Side-chain replacements in a minibinder against an Erwinia tracheiphila phage protein

A tryptophan on one of the target's helices presents a broad aromatic surface at the site examined here. Nonpolar side chains surround it, and neighboring strands add leucines, a methionine and a glutamate. The target is a phage protein from Erwinia tracheiphila, possibly one domain of it, and the binder is a helical minibinder of 79 residues.

Target sequence: MPAKLLMKEILQVTPDSKAELVIWEVDPAVKTSNHKYKYRLAYIVSNTCVVRYDNEAGKGDHKHIGDTEVKTIFTTVQQLLKDFWTDVKIFQR

Starting binder sequence: QEASRRILFREVVDWAKENSPLPESEKRLLDRMLALDDPEIRRKFYRFMFIKASGDPDATERYWRKVLKDVEAEERRRQ

Structure prediction before any mutation:
């Protein structure tokens, strides 16, 4: 089953924080998602992941903000990236 | 795998141009980045998206100027 790597980036944000972005196009789709993507977006501050979006854990599309886990709705990769950055910005306040 | 990364990059850049009221100079810089199709420049574009989303206009401008210099340098190397 071919998987296509669409994005794999590590972006330094501050000396103490980074964003790790991994997105695959997969066929067949991840069992718990109704779209063709498999992803993990993580914002890490001093080795602690404080914001994460993923659909890899068998829970469908969801996010973690600190200790809170929330279901999400996937539309496009572009919107996924925007939503992730928005939550990272809110967390930095 | 690199071909798939280039396709997504084009889609994200096109989306940014359609969904943001950008000055013409910024749109032209994005087109230059697409034409170069360089992995390092692509990574800098993704970082720029993050910096711009942070809402700090001075950091955004500083980083955009850095990206412009890197694009110009790469264009010179290819001539």
């Amino acid at each position: 089953m071919p998987a296509k790597l669409l994005m794999k980036e590590i972006l330094q944000v501050t000396p103490d924080s980074k964003a790790e972005l991994v997105i695959w196009e997969v066929d067949p789709a991840v069992k718990t998602s109704n779209h063709k993507y498999k992803y993990r977006l993580a914002y890490i501050v001093s080795n602690t992941c404080v914001v994460r979006y993923d659909n890899e854990a068998g829970k469908g599309d969801h996010k973690h903000i600190g200790d809170t886990e929330v279901k999400t709705i996937f539309t496009t990769v572009q919107q996924l990236l925007k939503d992730f950055w928005t939550d990272v910005k809110i967390f930095q306040r | 795998q690199e071909a798939s990364r280039r396709i997504l990059f084009r889609e994200v850049v096109d989306w940014a141009k359609e969904n943001s009221p950008l000055p013409e100079s910024e749109k032209r810089l994005l087109d230059r980045m697409l034409a170069l199709d360089d992995p390092e420049i692509r990574r800098k574009f993704y970082r720029f998206m993050f910096i711009k989303a942070s809402g700090d206009p001075d950091a955004t401008e500083r980083y955009w100027r850095k990206v412009l210099k890197d694009v110009e340098a790469e264009e010179r190397r290819r001539q």

All structures here are models, so every effect on binding is a prediction, not a measurement. The binder's first and third helices face the strands and the helical surface around the target's Trp85. Each trial makes one replacement in the template, the best binder so far, and is compared with it.

The first trial, Q1L, changes the binder's N-terminal Gln1, which grazes the target's Ala3, Leu5 and Trp24. It is expected to reduce affinity. The variant cannot be placed reliably on the target, which such light contacts do not explain. The template keeps Gln1.

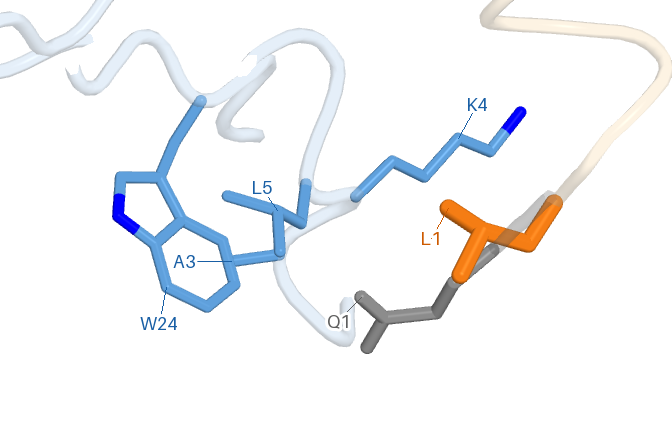
Q1L near the target's Ala3, Lys4, Leu5 and Trp24, with the old side chain in gray, the new one in orange and target residues in blue. Each close-up shows one of several predicted models, with close polar atoms joined by dashes; some don't hold up in repeat predictions, and the text doesn't count them.

S54T adds a methyl group to Ser54, a third-helix residue that just reaches the target's Lys89. Affinity is expected to stay about the same. Thr54 rests against the target's Gln92, and the binder's Phe50 gains contact with the target's Tyr43. These additions bring no apparent advantage, and the template is unchanged.

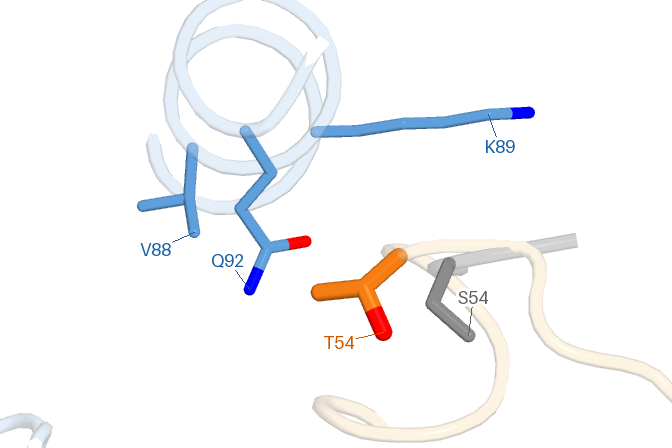
S54T with the target's Val88, Lys89 and Gln92.

Q1D places a short acidic side chain at the N-terminus, where Gln1 brushes the target's Ala3, Leu5 and Trp24. No appreciable change in affinity is expected. Asp1 retains only a faint contact with the target's Leu5, suggesting that this exposed position tolerates another polar residue. Gln1 stays.

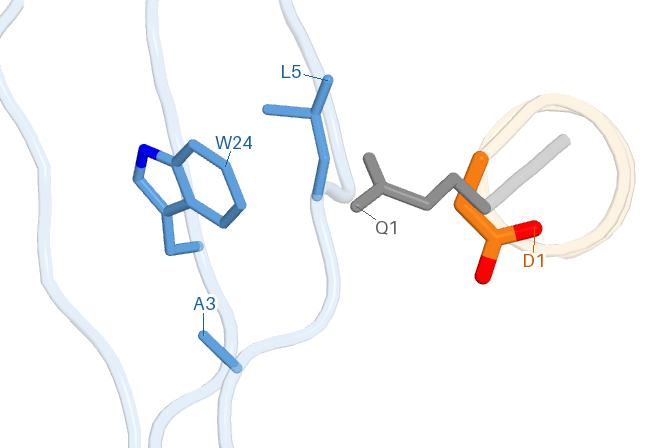
Q1D with the target's Ala3, Leu5 and Trp24.

R42Q removes the positive charge of Arg42, which sits on the third helix in marginal contact with the target's Glu9. The replacement is expected to reduce affinity and is dropped. Its binding arrangement is uncertain. Attraction to the glutamate may matter even without close contact, though arginine could also support the binder's own fold.

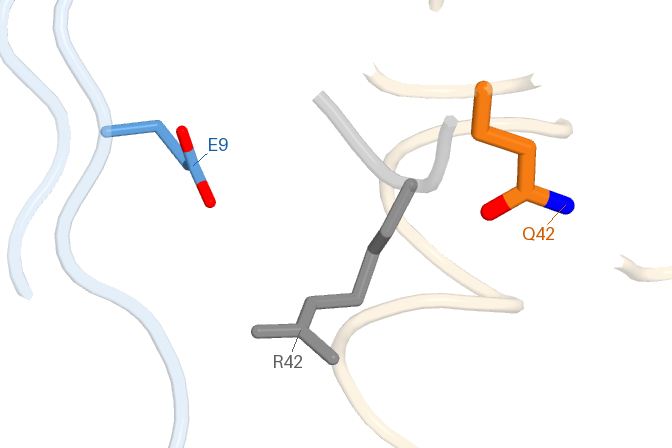
R42Q beside the target's Glu9.

F50L substitutes leucine for Phe50, whose ring extends from the third helix against the target's Val13, Trp85 and Val88. Lower affinity is expected, and the template keeps Phe50. No dependable complex emerges. Leucine preserves nonpolar character, so its branched shape may be what suits this spot poorly.

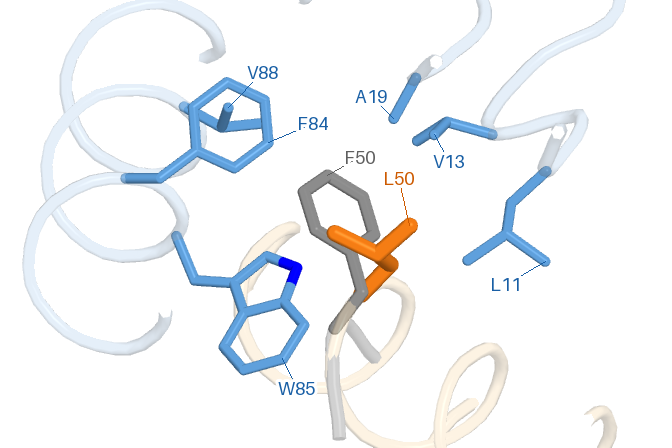
F50L among the target's Leu11, Val13, Ala19, Phe84, Trp85 and Val88.

V12A trims Val12, a first-helix residue lying against the target's Leu81. This trial is expected to reduce affinity, so valine remains. The model leaves the binder's position unresolved. Losing two methyl groups may loosen the fit against the target's helix or within the binder itself.

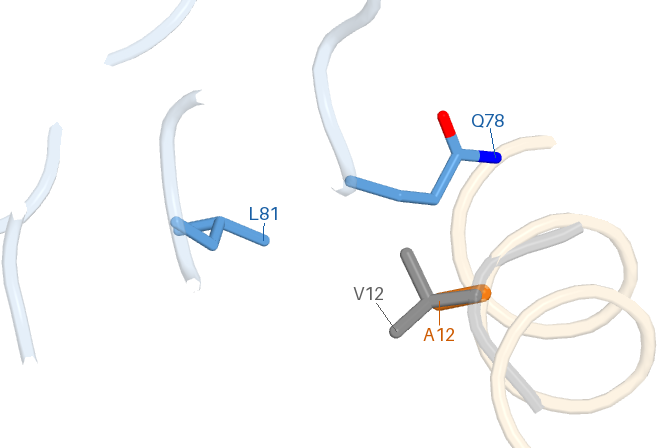
V12A laid onto the earlier design's pose, near the target's Gln78 and Leu81.

R47S shortens Arg47, which reaches from the third helix to form a hydrogen bond with the backbone of the target's Gln12. It is expected to enhance affinity, and the variant becomes the template. Ser47 only skims the target's Leu11, but the binder's Tyr46 and Phe50 now contact that leucine too, and Phe50 reaches further into the target's nonpolar surface. Removing the long side chain probably lets the helix sit closer to the strand, outweighing the lost hydrogen bond.

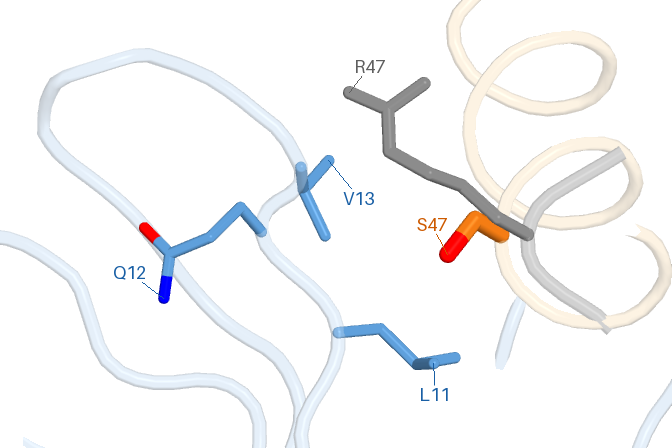
R47S with the target's Leu11, Gln12 and Val13.

F50V replaces a ring that now touches the target's Leu11, Val13, Ala19, Leu21, Phe84, Trp85 and Val88. A large reduction in affinity is expected, and the replacement is discarded. No binding mode is well supported. Valine branches right beside the backbone, which is unfavorable in a helix and may also fit awkwardly against the target.

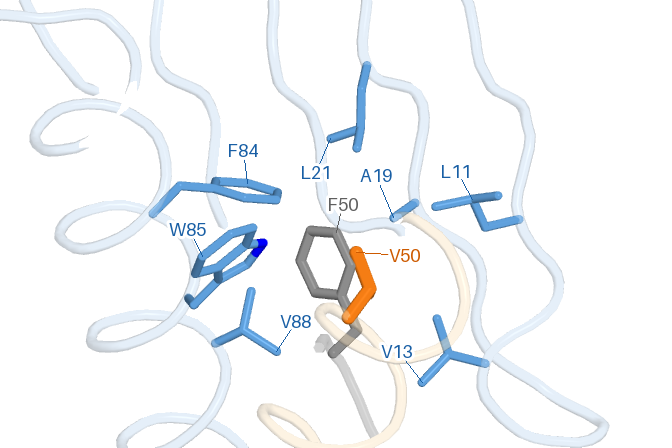
F50V among the target's Leu11, Val13, Ala19, Leu21, Phe84, Trp85 and Val88.

Y46A removes the ring of Tyr46, a third-helix residue lying across the target's Met7, Glu9 and Leu11. Affinity is expected to fall sharply, so Tyr46 stays. The variant has no reliable placement. Alanine offers neither the flat surface nor the hydroxyl that plausibly suit this mixed nonpolar and acidic stretch of strand.

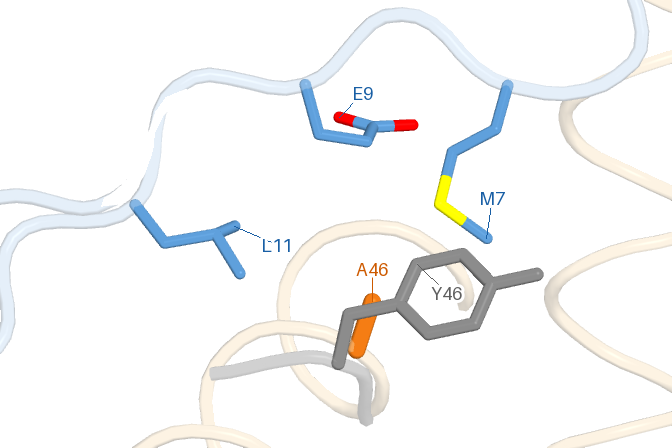
Y46A laid onto the earlier design's pose, with the target's Met7, Glu9 and Leu11.

V12F puts an aromatic ring in place of Val12, the binder's contact with the target's Leu81. The change is expected to reduce affinity and is not retained. Phe12 does reach more of the target, touching Gln78, Leu81 and Trp85, but its bulk may disturb how the helices meet. With alanine also unfavorable, an intermediate size seems to fit best.

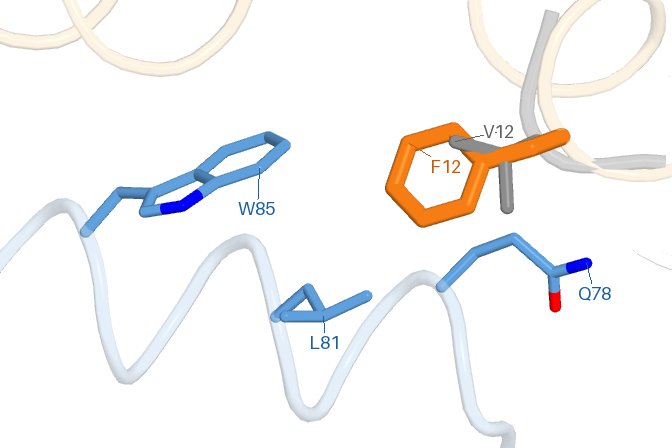
V12F with the target's Gln78, Leu81 and Trp85.

F50A reduces Phe50 to a methyl group, removing the ring that spans the target's nonpolar patch from Leu11 and Val13 to Trp85 and Val88. This replacement is expected to enhance affinity greatly and enters the template. Ala50 touches just the target's Leu11 and Trp85. Elsewhere, the binder's Arg43 trades simple contact with the target's Glu9 for a salt bridge and forms a hydrogen bond to the target's Ile10 backbone, while the binder's Ala53 meets the target's Val88. A small, helix-favoring residue probably lets the whole helix settle more closely, which branched leucine and valine may not allow.

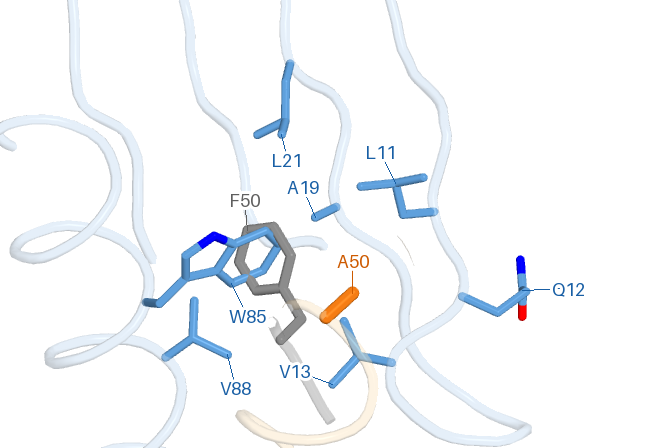
F50A with the target's Leu11, Gln12, Val13, Ala19, Leu21, Trp85 and Val88.

M49F exchanges the flexible Met49, which lies against the target's Trp85 from the third helix, for a rigid ring. Reduced affinity is expected, and methionine is kept. Phe49 makes no consistent contact with the target, and the binder's Val12 separates from the target's Leu81. Methionine can presumably bend to follow the tryptophan's surface where phenylalanine cannot.

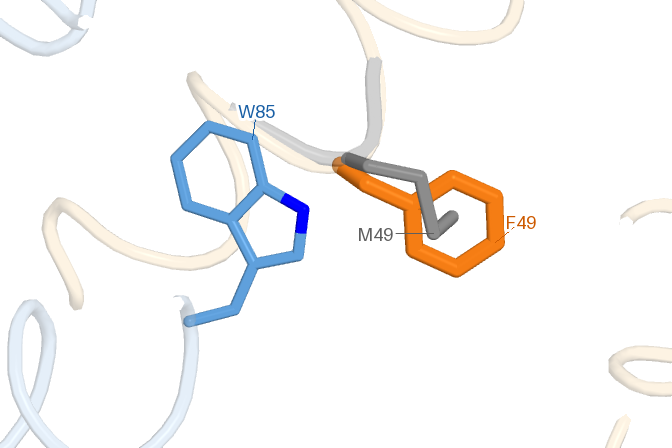
M49F beside the target's Trp85.

A53V enlarges Ala53, a third-helix residue set against the target's Trp85 and Val88. It is expected to reduce affinity, leaving the template as it is. Val53 keeps both contacts and adds the target's Lys89, but the binder's Arg43 loses its salt bridge and backbone hydrogen bond, and Val12 leaves the target's Leu81. The added bulk likely shifts the helix, with effects several turns away.

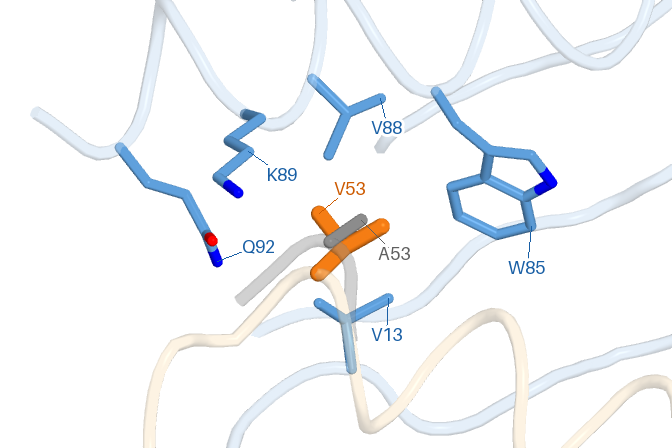
A53V with the target's Val13, Trp85, Val88, Lys89 and Gln92.

S54Q lengthens Ser54, which in this template rests against the target's Val13. The trial is expected to reduce affinity substantially, and Ser54 stays. Gln54 still touches Val13, and the binder's Glu11 gains a backbone hydrogen bond with the target's Gln78. However, the binder's Arg43 gives up both polar bonds for simple contact with the target's Glu9, and Met49 leaves the target's Trp85. The longer side chain appears to displace the third helix.

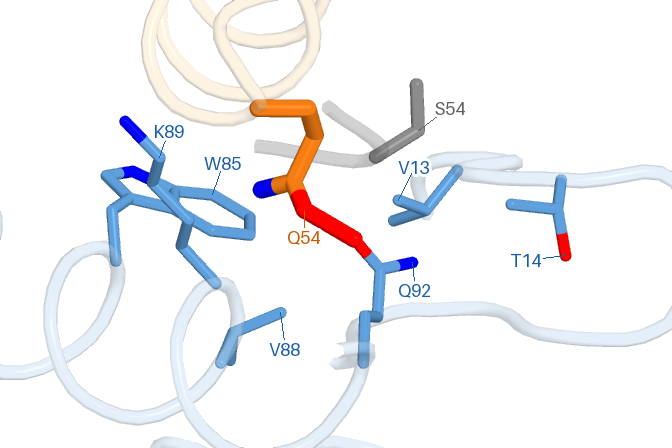
S54Q with the target's Val13, Thr14, Trp85, Val88, Lys89 and Gln92.

S4P introduces proline early in the first helix, where Ser4 lightly contacts the target's Lys4 and Leu6. A steep loss of affinity is expected, so serine is retained. The modeled complex is unreliable. Proline restricts the backbone and lacks an amide hydrogen, so it may distort the segment that meets the target's strand.

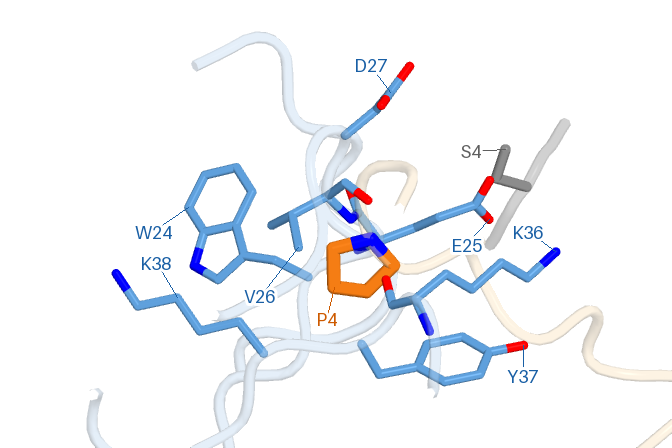
S4P laid onto the earlier design's pose, with the target's Trp24, Glu25, Val26, Asp27, Lys36, Tyr37 and Lys38.

Y46F removes only the hydroxyl from Tyr46, whose side chain covers the target's Met7, Glu9 and Leu11. Affinity is expected to drop markedly, and the template keeps tyrosine. The variant finds no well-defined position on the target. The ring alone therefore seems insufficient, although the modeled contacts show no hydrogen bond that would explain the hydroxyl's importance.

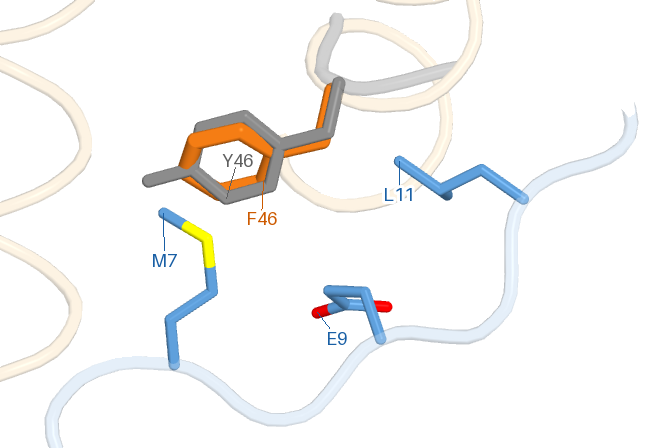
Y46F laid onto the earlier design's pose, with the target's Met7, Glu9 and Leu11.

R5Q neutralizes Arg5 on the first helix, which touches the target's Leu6 and forms a hydrogen bond to the backbone of its Leu5. Enhanced affinity is expected, and the variant becomes the template. Gln5 lies against both leucines without that hydrogen bond, and the binder's Val12 loses contact with the target's Leu81. A shorter, uncharged side chain may be easier to accommodate beside the leucines, but the contacts do not settle the reason.

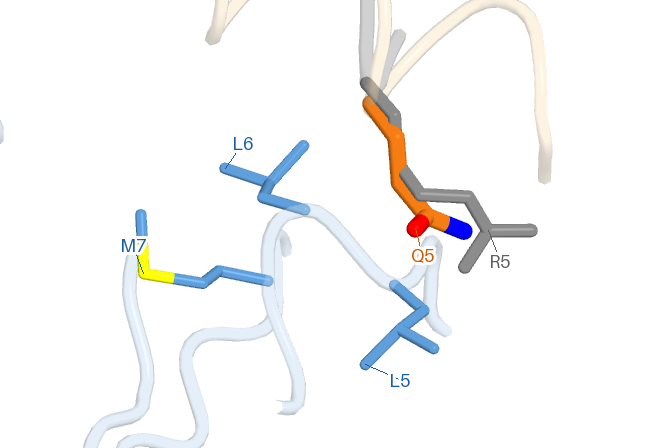
R5Q with the target's Leu5, Leu6 and Met7.

S54T is next made in the current template, where Ser54 contacts the target's Val13. Here it is expected to reduce affinity and is set aside. Thr54 meets the target's Gln92 instead. The binder loses the salt bridge from Arg43, the contact of Met49 with the target's Trp85, and that of Ala50 with the target's Leu11. A methyl group tolerated in the starting design probably has less room after the helix has settled.

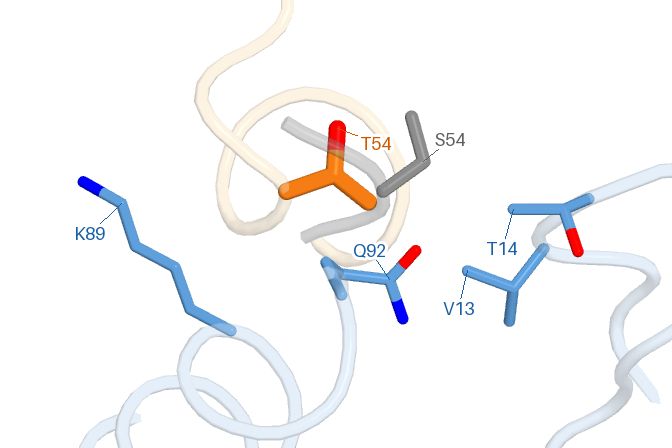
S54T with the target's Val13, Thr14, Lys89 and Gln92.

M49F is also made in this template, with Met49 still lying against the target's Trp85. The replacement is expected to reduce affinity and is not adopted. Phe49 only grazes the tryptophan, and the salt bridge between the binder's Arg43 and the target's Glu9 disappears. As before, the rigid ring seems a poorer match than the flexible chain.

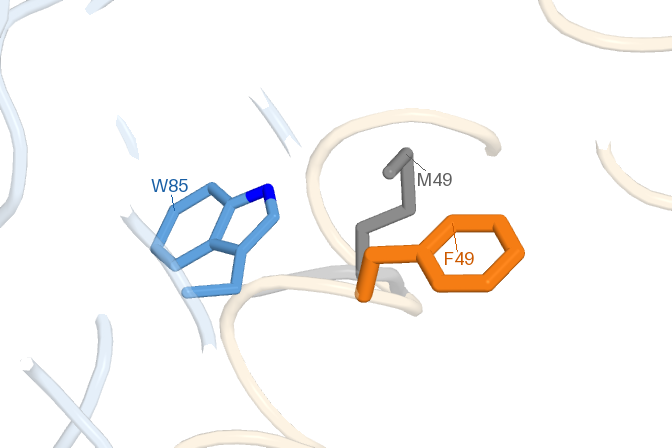
M49F beside the target's Trp85.

The best design overall is R5Q+R47S+F50A. It is expected to have much higher affinity than the starting binder, and its interface is modeled with confidence.

Final binder sequence: QEASQRILFREVVDWAKENSPLPESEKRLLDRMLALDDPEIRRKFYSFMAIKASGDPDATERYWRKVLKDVEAEERRRQ

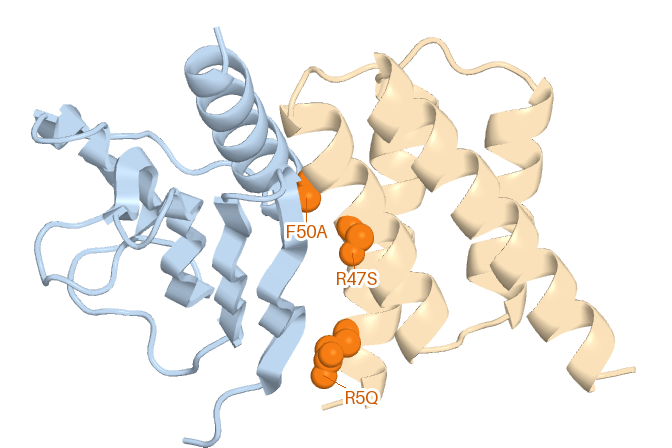
The final complex, with the target in pale blue, the binder in pale orange and side chains that differ from the start as orange spheres.

For this target, the predictions favor a third helix whose small side chains permit a close approach. Ala50 and Ala53 meet the target's Trp85 and its nonpolar neighbors, Ser54 meets the target's Val13, and serine is preferred to arginine at binder position 47. Longer side chains alongside them complete the fit: flexible Met49 on the target's Trp85, Tyr46 with its hydroxyl across the target's Met7, Glu9 and Leu11, and Arg43 bonding to the target's Glu9 and Ile10 backbone. Arginine is also favored over glutamine at binder position 42.

At the other end of the binder, the predictions favor a polar first residue and neutral Gln5. In the final model, Gln1 forms a hydrogen bond to the target's Leu5 backbone, and Gln5 lies against the target's Leu5 and Leu6. The binder's Leu8, against the target's Leu6, Met7 and Val77, and Trp15, against the target's Gln78 and Lys82, also carry the interface but are untested. Valine is the best residue tried at binder position 12, although its contact with the target does not persist.

The predictions disfavor proline at binder position 4, phenylalanine at 49, branched side chains at 50, added bulk at 53 or 54, and loss of the hydroxyl at 46. Extra contacts from one larger residue are not expected to help when they disturb the fit of the rest of its helix.